# Mutational analysis of a minibinder against an Absidia glauca protein

A tryptophan near the target's N terminus was the most conspicuous residue of the site, drawing side chains from every helix of the starting binder. The target was the reverse transcriptase zinc-binding domain-containing protein of Absidia glauca, possibly a single domain of it, and the binder was a three-helix protein of 76 residues. All structures and binding effects described here were computed by prediction, not measured in a laboratory.

Target sequence: MWYKAMLQKLPTRLLFHQMGIIDSPACLLCRADIEDMDHLLATCSIRWEIWVSALSLYYPDLSFVPSDILTTIQLFPIPSSILNHKRFYTILSTIQWCIWKAYWNFVFDRQPVRLPAILKTVITNVSVLLSPALDTGD

Starting binder: MSFEEMLKEMLELIIKYLKESKNKKGLYKNFKPIFDEMLEDFIKSGGDDEEEIRLFKEILEEALDKIKEIEKEANN

Predicted starting complex, target first:
Amino acid sequence: MWYKAMLQKLPTRLLFHQMGIIDSPACLLCRADIEDMDHLLATCSIRWEIWVSALSLYYPDLSFVPSDILTTIQLFPIPSSILNHKRFYTILSTIQWCIWKAYWNFVFDRQPVRLPAILKTVITNVSVLLSPALDTGD
Amino acid sequence: MSFEEMLKEMLELIIKYLKESKNKKGLYKNFKPIFDEMLEDFIKSGGDDEEEIRLFKEILEEALDKIKEIEKEANN
Repeated sequence: MWYKAMLQKLPTRLLFHQMGIIDSPACLLCRADIEDMDHLLATCSIRWEIWVSALSLYYPDLSFVPSDILTTIQLFPIPSSILNHKRFYTILSTIQWCIWKAYWNFVFDRQPVRLPAILKTVITNVSVLLSPALDTGD
Repeated sequence: MSFEEMLKEMLELIIKYLKESKNKKGLYKNFKPIFDEMLEDFIKSGGDDEEEIRLFKEILEEALDKIKEIEKEANN
């Protein structure tokens, strides 16, 4: 499973700081918290806003908290309200990847994190990865 | 975009970040075990296709070679 292996070892600014590569472990997006793995994946306030917006495209009737995302990434129980697990993983992996790309575009190309553009990319990539989808997915 | 392409893109971003860093000592030593753990986690997560395991490993090894080159250039 490519997605899970990749996300469990994402390089964080905390890791780079511990290696002596950078001077500060602080998240460059929110500038308020240390960028550890939980922060990189979900708990950053800016990243969480993107998560909520993207998840509402596919699960408009559900509420999520960051721990729902973090436990799913670590192969722990999926929320009981989610019936189609494969579809859920595909959607989550796509959202995380789009946030990851937006972050590095911000860091390297000084491109502001723009929510509408990220959501468009999520929709496009989810469509590709779920085609053909035979299950209606609750 | 495939997950293979996502992995390659992630590694290229890491390499780009490392090339721009000021401290390049010990990069191979630090990243080798991280990438070894990534491969191990891939297998544990149900990566049982021999060809996919080989491809995942080759992609990581290419990235490690590039990291080794970055460290080598900084030492010269």

Binder helix 1 ran from the target's Trp2 past its Trp97, Trp100, Trp104 and Phe108, while helix 2 lay along the target's Ala5, Lys9 and Met19. Each step mutated the baseline, the best design up to that point, and was compared with it.

## Step 1. Glu20 to Phe and Asn23 to His

Glu20 to Phe with Asn23 to His gave a binder predicted to be on par with the baseline. In helix 1, Phe20 rested against target Phe108, as the glutamate had. In the following loop, His23 gave up a hydrogen bond to the backbone of target Gly20 and instead leaned on that residue and target Ile21. Neither mutation was kept.

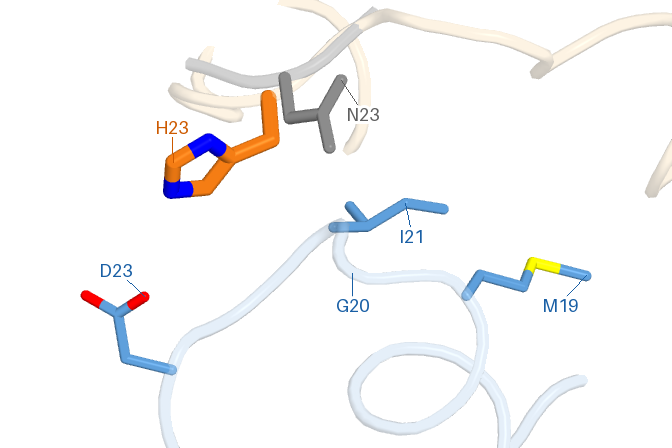
Asn23 to His near target Gly20 and Ile21, with the old side chain gray, the new one orange and target residues blue. Only one of the repeated predictions is pictured each time, with dashes for its possible hydrogen bonds; the text goes by what most predictions agree on, which may be fewer bonds.

## Step 2. Leu7 to Arg and Leu55 to Trp

In the variant with Leu7 to Arg and Leu55 to Trp, the modelled interaction was preserved. Both leucines had touched target Trp2, and Leu7 also target Met6, but neither replacement held a steady contact. New contacts elsewhere, including a salt bridge from binder Lys22 to target Asp23, may have compensated. The baseline stood.

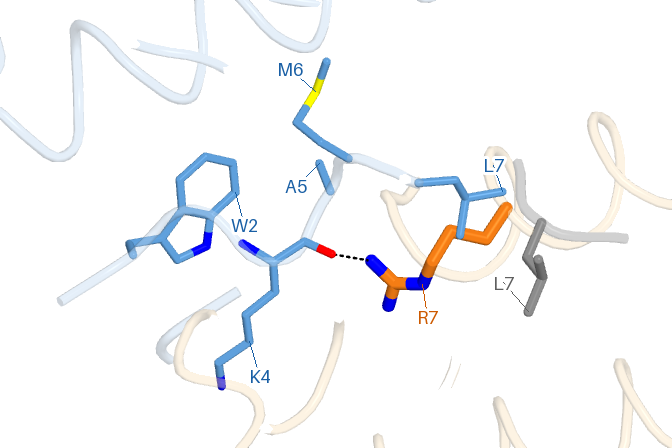
Leu7 to Arg beside target Trp2 and Met6.

## Step 3. Phe3 to Asn and Met6 to Ser

Per the model, Phe3 to Asn with Met6 to Ser probably left affinity unaltered. Early in helix 1, Asn3 kept target Trp2 but lost target Tyr3, and Ser6 still touched target Trp97. Large hydrophobic side chains therefore seemed dispensable here in the starting design. The pair was not retained.

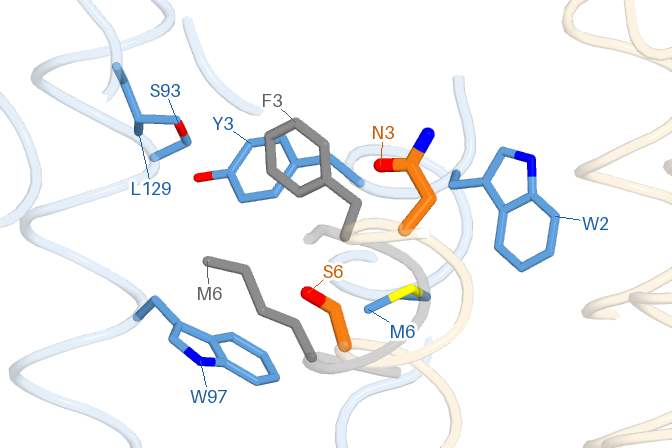
Phe3 to Asn and Met6 to Ser near target Trp2, Tyr3 and Trp97.

## Step 4. Tyr17 to Trp and Phe31 to Tyr

Given Tyr17 to Trp and Phe31 to Tyr, predicted binding stayed level. Trp17 remained among the target's Phe16, Trp104 and Phe108, trading target Ile22 and a hydrogen bond to target Arg13 for target Val107. In helix 2, Tyr31 kept target Phe16 and Met19. Exchanging one aromatic ring for another was apparently tolerated, and the baseline was unchanged.

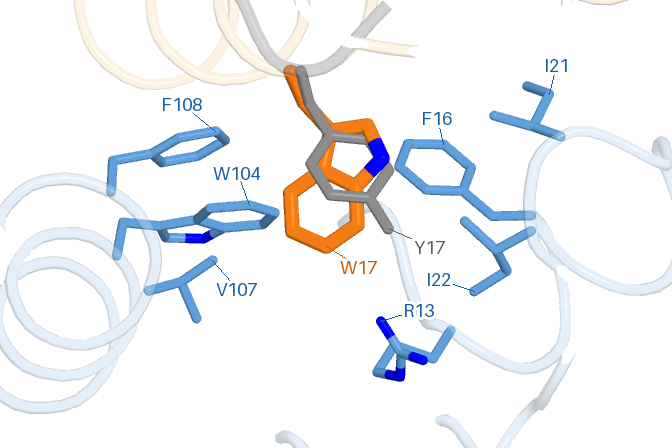
Tyr17 to Trp among target Phe16, Trp104, Val107 and Phe108.

## Step 5. Asn23 to Glu and Ile59 to Tyr

Computed binding after Asn23 to Glu and Ile59 to Tyr was about the same. Glu23, lacking the amide donor, lost the hydrogen bond to the target's Gly20 backbone. In helix 3, Tyr59 did not maintain the isoleucine's contact with target Trp2. Both original contacts looked expendable, and neither mutation was adopted.

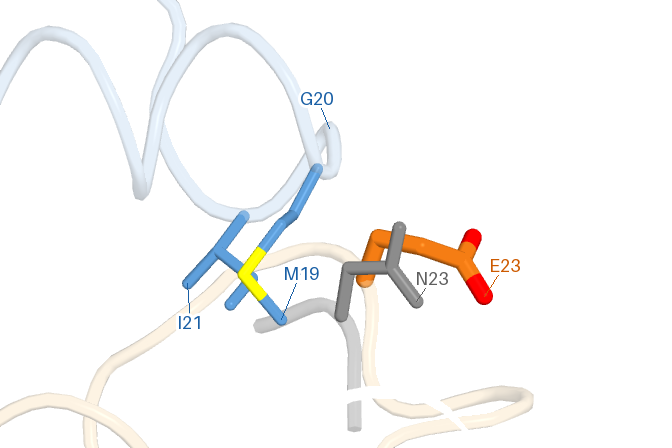
Asn23 to Glu beside target Gly20 and Ile21.

## Step 6. Leu13 to Asp and Asn30 to Lys

The mutant carrying Leu13 to Asp and Asn30 to Lys showed greatly enhanced predicted binding. Leu13, midway along helix 1, had simply rested on target Trp104. Asp13 kept that contact, reached target Phe108, hydrogen-bonded to target Trp100 and formed a salt bridge with target Lys101. A carboxylate plausibly suited this spot because an indole NH and a positive charge lay within the aromatic surface.

In helix 2, Lys30 stayed against target Met19 and added a hydrogen bond to its backbone. Binder Met1 also gained a backbone hydrogen bond to target Asn125. The credit could not be divided between the mutations, and both entered the baseline.

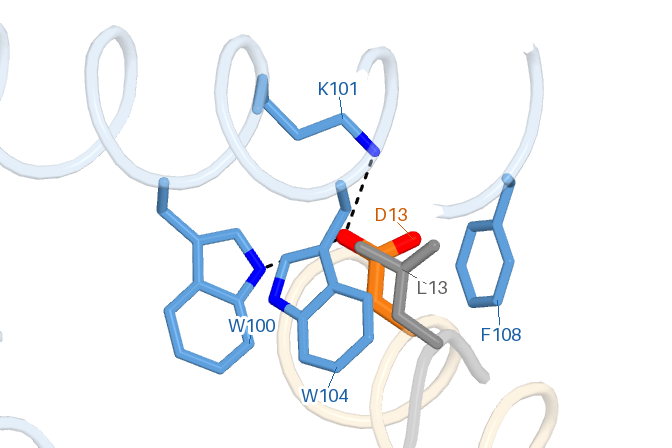
Leu13 to Asp among target Trp100, Lys101, Trp104 and Phe108.

## Step 7. Tyr17 to Thr and Glu20 to Gln

Tyr17 to Thr with Glu20 to Gln was predicted to make a much poorer binder. Thr17 retained target Phe16 and Trp104 but no longer reached target Ile22, Val107 or Phe108. Gln20 settled against target Phe108, which the glutamate had by now only grazed. Loss of the ring from a hydrophobic cluster was the likelier cause, although it was not isolated. Both mutations were discarded.

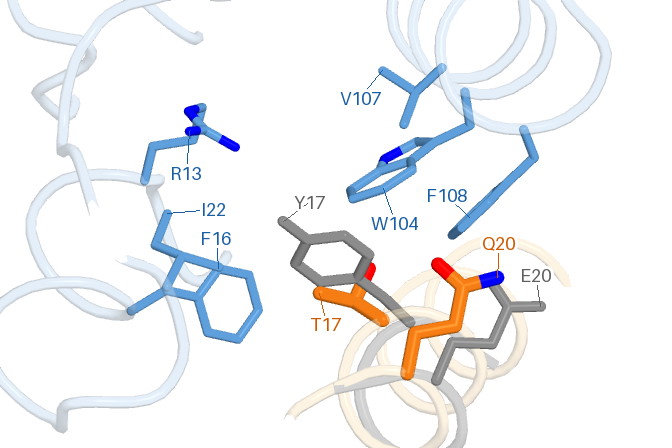
Tyr17 to Thr and Glu20 to Gln near target Phe16, Trp104 and Phe108.

## Step 8. Phe42 to Leu and Ile59 to Ser

With Phe42 to Leu and Ile59 to Ser, the modelled interaction was maintained. Leu42, in helix 2, covered target Met1 and Trp2 as the ring had, while Ser59 fell away from target Trp2. A smaller hydrophobic residue appeared sufficient at position 42. The baseline stayed in place.

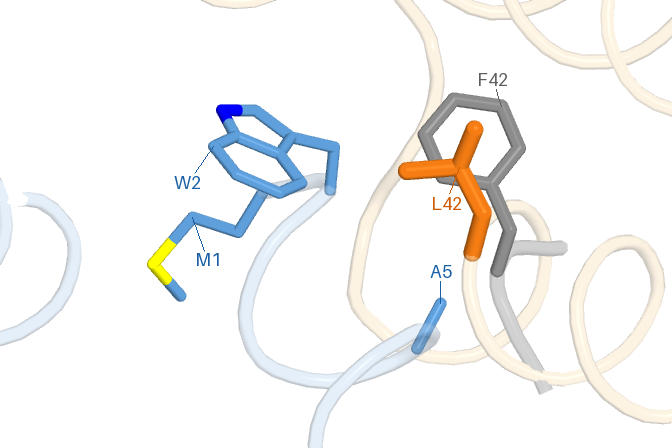
Phe42 to Leu beside target Met1, Trp2 and Ala5.

## Step 9. Asn23 to Ala and Phe56 to Leu

According to the model, Asn23 to Ala with Phe56 to Leu probably did not alter affinity. Ala23 could not hydrogen-bond to target Gly20 through its side chain, and Leu56, in helix 3, preserved the contact with target Trp2. The loop hydrogen bond again seemed unimportant. Neither mutation was carried forward.

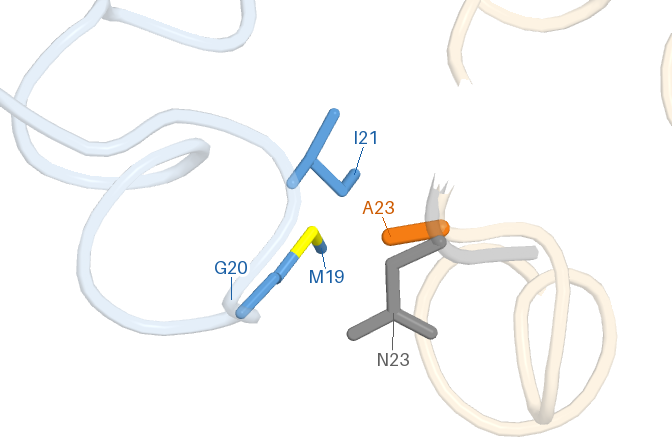
Asn23 to Ala near target Gly20 and Ile21.

## Step 10. Tyr17 to Ile and Ile34 to Tyr

Given Tyr17 to Ile and Ile34 to Tyr, predicted binding dropped sharply. Ile17 kept target Phe16, Trp104 and Phe108 but lost target Ile22 and Val107. In helix 2, Tyr34 replaced glancing contacts with hydrogen bonds to the target's Lys9 and Leu10 backbone, while binder Met1 lost its bond to target Asn125. Hydrophobicity alone may not have sufficed at position 17, though Tyr34 could also have been responsible. The pair was rejected.

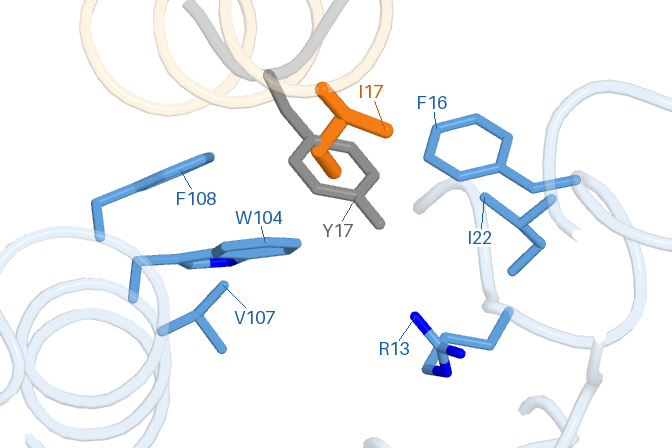
Tyr17 to Ile among target Phe16, Ile22, Trp104 and Phe108.

## Step 11. Met6 to Gln and Lys16 to Arg

Computed binding after Met6 to Gln and Lys16 to Arg was weaker. In this baseline, Met6 lay against target Trp97, Asn125 and Leu129, with a backbone hydrogen bond to the tryptophan. Gln6 still touched target Trp97 but otherwise exchanged these for a hydrogen bond to target Tyr3. Arg16, like the lysine, rested on target Phe108. Position 6 had accepted serine in step 3, so it may have become sensitive only with its wider contacts. Neither mutation was kept.

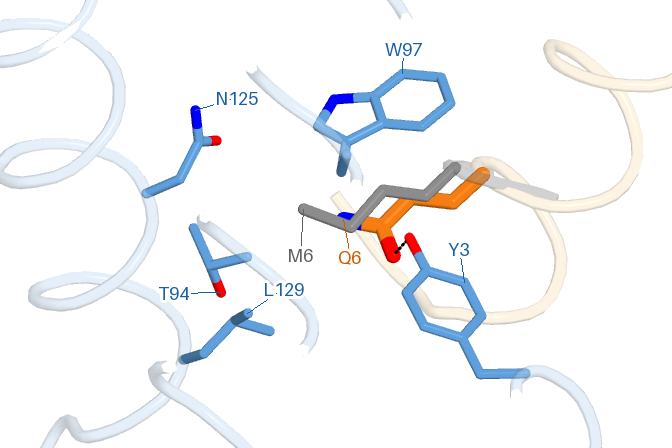
Met6 to Gln near target Tyr3, Trp97, Asn125 and Leu129.

## Step 12. Ile34 to Tyr and Phe56 to Met

The mutant with Ile34 to Tyr and Phe56 to Met showed diminished predicted binding. Tyr34 again hydrogen-bonded to the target's Lys9 and Leu10 backbone, and Met56 kept target Trp2. However, binder Phe31 shifted from target Pro11 toward target Phe16 and Ile21, and binder Asp13 lost target Phe108. Since position 56 had tolerated leucine, the bulky tyrosine was the likelier burden, perhaps by displacing its neighbours. The baseline stood.

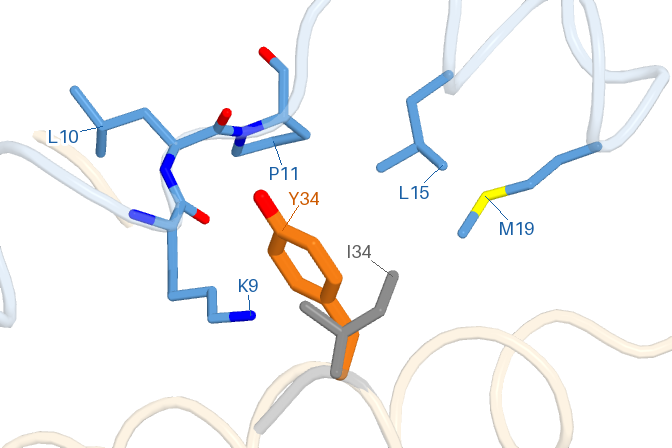
Ile34 to Tyr beside target Lys9, Leu10, Pro11 and Leu15.

## Step 13. Met10 to Ile and Lys30 to Phe

Met10 to Ile with Lys30 to Phe was predicted to yield a poorer binder. In helix 1, the shorter, branched Ile10 kept target Trp97 and Trp100 but lost target Leu10. Phe30 gained target Leu15 but forfeited the hydrogen bond to the target's Met19 backbone. Either mutation could have accounted for the decline, and both were dropped.

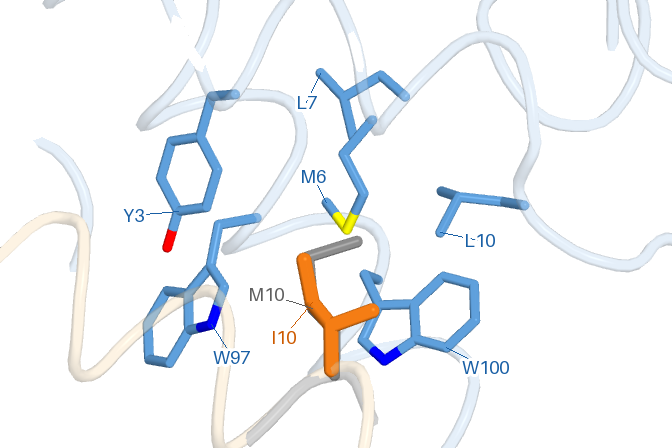
Met10 to Ile among target Leu10, Trp97 and Trp100.

## Step 14. Leu18 to Lys and Ile34 to Arg

In the variant with Leu18 to Lys and Ile34 to Arg, the predicted interaction was severely weakened. Leu18 had only brushed target Phe16 and Ile21, and Ile34 target Lys9, Leu15 and Met19. The variant could not be placed reliably on the target, so no new contacts explained the result. Positive charges beside largely hydrophobic surface and a target lysine may have been unfavorable, or may have disturbed the binder's fold. The pair was rejected.

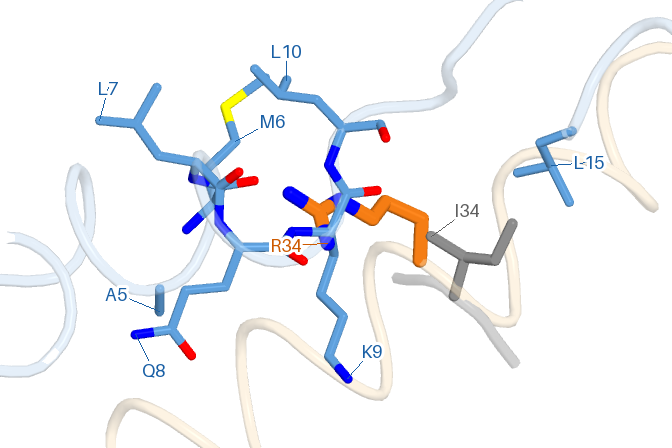
Ile34 to Arg, laid onto the earlier design's pose, near target Lys9, Leu10 and Leu15.

## Step 15. Phe3 to Ile and Tyr17 to Phe

Per the model, Phe3 to Ile with Tyr17 to Phe probably boosted affinity. Ile3 kept target Leu129 and exchanged target Thr90 and Ser93 for target Trp2, a more hydrophobic partner. Phe17 lost target Val107 but remained among target Phe16, Ile22, Trp104 and Phe108. Shedding the hydroxyl may have suited this nonpolar cluster, although the contacts did not show which mutation helped. Both joined the baseline.

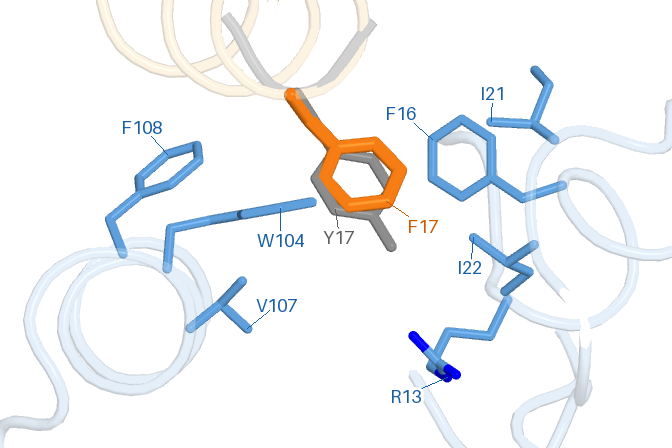
Tyr17 to Phe among target Phe16, Ile22, Trp104 and Phe108.

## Step 16. Ile3 to Phe and Met6 to Gln

Given Ile3 to Phe and Met6 to Gln, predicted binding fell steeply. Phe3 touched target Trp2 and Ser93, while Gln6 retained only target Trp97, without the backbone hydrogen bond. Both positions thus let go of target Leu129, which plausibly loosened the start of helix 1. Neither mutation was retained.

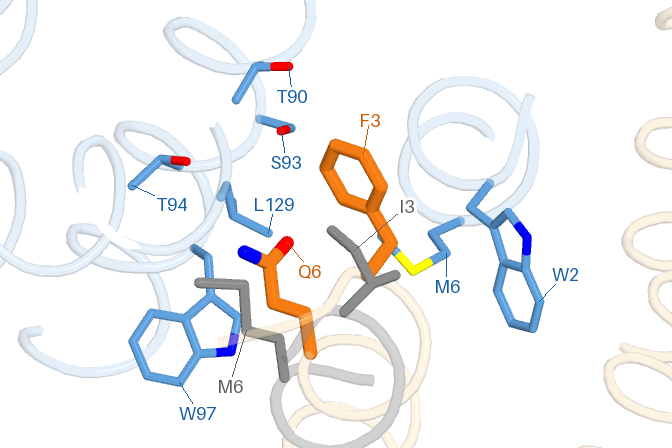
Ile3 to Phe and Met6 to Gln near target Trp2, Ser93, Trp97 and Leu129.

## Step 17. Met1 to Gln and Met6 to Gln

Computed binding after Met1 to Gln and Met6 to Gln was weaker. Gln1, at the binder's N terminus, stayed on target Trp97 but lost the backbone hydrogen bond to target Asn125. Gln6 kept its backbone bond to target Trp97 and hydrogen-bonded to target Tyr3, yet left target Asn125 and Leu129. The new polar contact apparently did not make up for those losses. The baseline was unchanged.

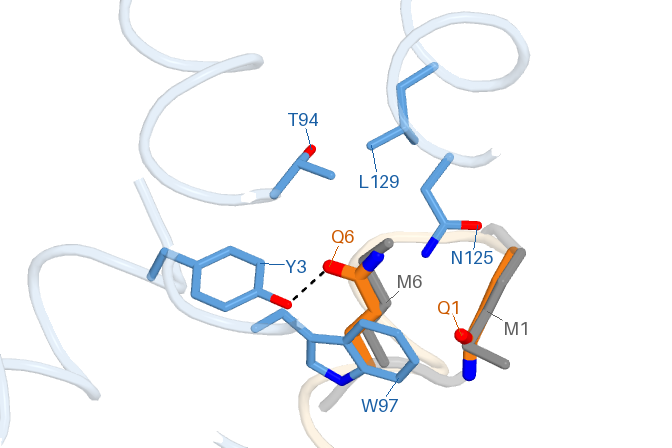
Met1 to Gln and Met6 to Gln near target Tyr3, Trp97 and Asn125.

## Step 18. Lys30 to Ser and Asp41 to Tyr

The mutant with Lys30 to Ser and Asp41 to Tyr showed preserved binding in the prediction. Ser30 still touched target Met19, without the hydrogen bond. Further along helix 2, Tyr41 kept target Ala5 but lost the salt bridge to target Lys9. This tolerance suggested, without proving, that Asp13 had contributed more than Lys30 in step 6. The pair was not adopted.

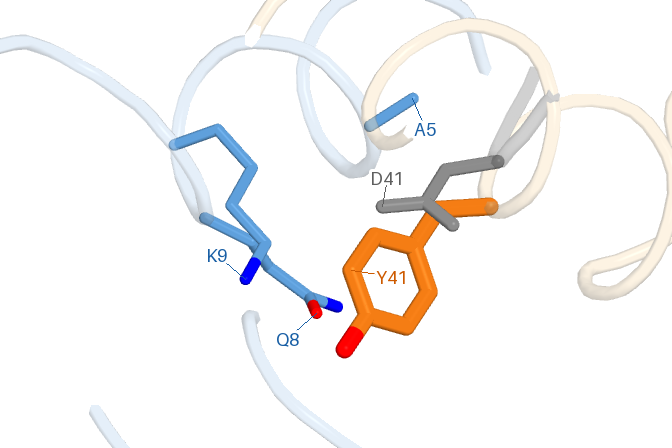
Asp41 to Tyr beside target Ala5 and Lys9.

## Step 19. Met6 to Gln and Phe17 to Tyr

Met6 to Gln with Phe17 to Tyr was predicted to give a far poorer binder. Gln6 again held only target Trp97, and the binder's Met1 and Ile3 lost target Asn125 and Leu129, respectively. Tyr17 added target Val107 and a hydrogen bond to target Arg13. Every variant containing Gln6 had fared worse, which implicated that residue, although the restored hydroxyl may have added to the cost. Both mutations were discarded.

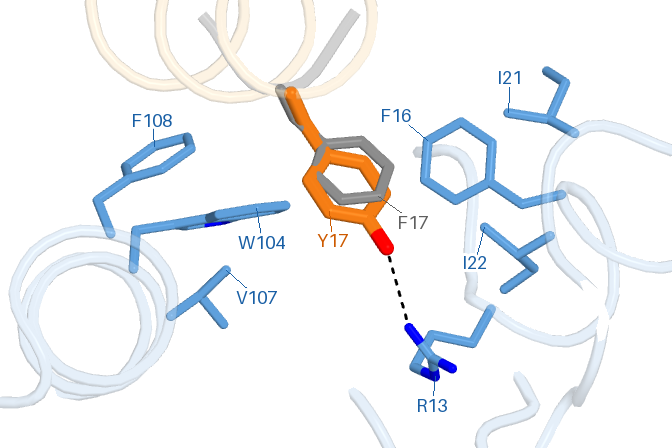
Phe17 to Tyr among target Arg13, Phe16, Trp104 and Phe108.

## The best design and the target's preferences

The best design was that of step 15, which carried Phe3 to Ile, Leu13 to Asp, Tyr17 to Phe and Asn30 to Lys. It was predicted to bind far better than the starting design, with a confidently modelled interface.

Final binder: MSIEEMLKEMLEDIIKFLKESKNKKGLYKKFKPIFDEMLEDFIKSGGDDEEEIRLFKEILEEALDKIKEIEKEANN

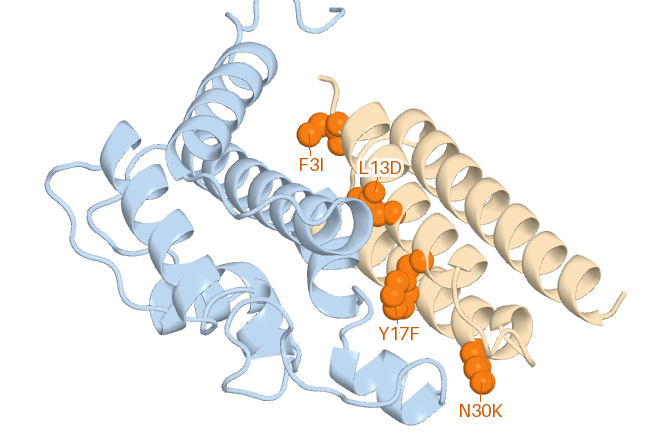
The final complex, with the target pale blue, the binder pale orange and side chains that differ from the start as orange spheres.

Because mutations came in pairs, preferences at single positions remained inferences. The predictions favored an interface carried mainly by binder helix 1. They favored aspartate at position 13, pairing with target Trp100 and Lys101, and an aromatic ring at position 17, with phenylalanine in the best design, among target Phe16, Trp104 and Phe108. Hydrophobic Ile3 and Met6 were favored against target Leu129, with Met6 and Met10 covering the target's Trp97 and Met10 also its Trp100. Binder positions 20, 23, 41, 42, 55 and 59 appeared permissive, and position 30 accepted serine as well as lysine.

The predictions disfavored glutamine at binder position 6, threonine or isoleucine at 17, tyrosine at 34, positive charges at 18 and 34 together, and Ile10 combined with Phe30. Added hydrogen bonds did not rescue variants in which the surrounding hydrophobic contacts were lost or rearranged.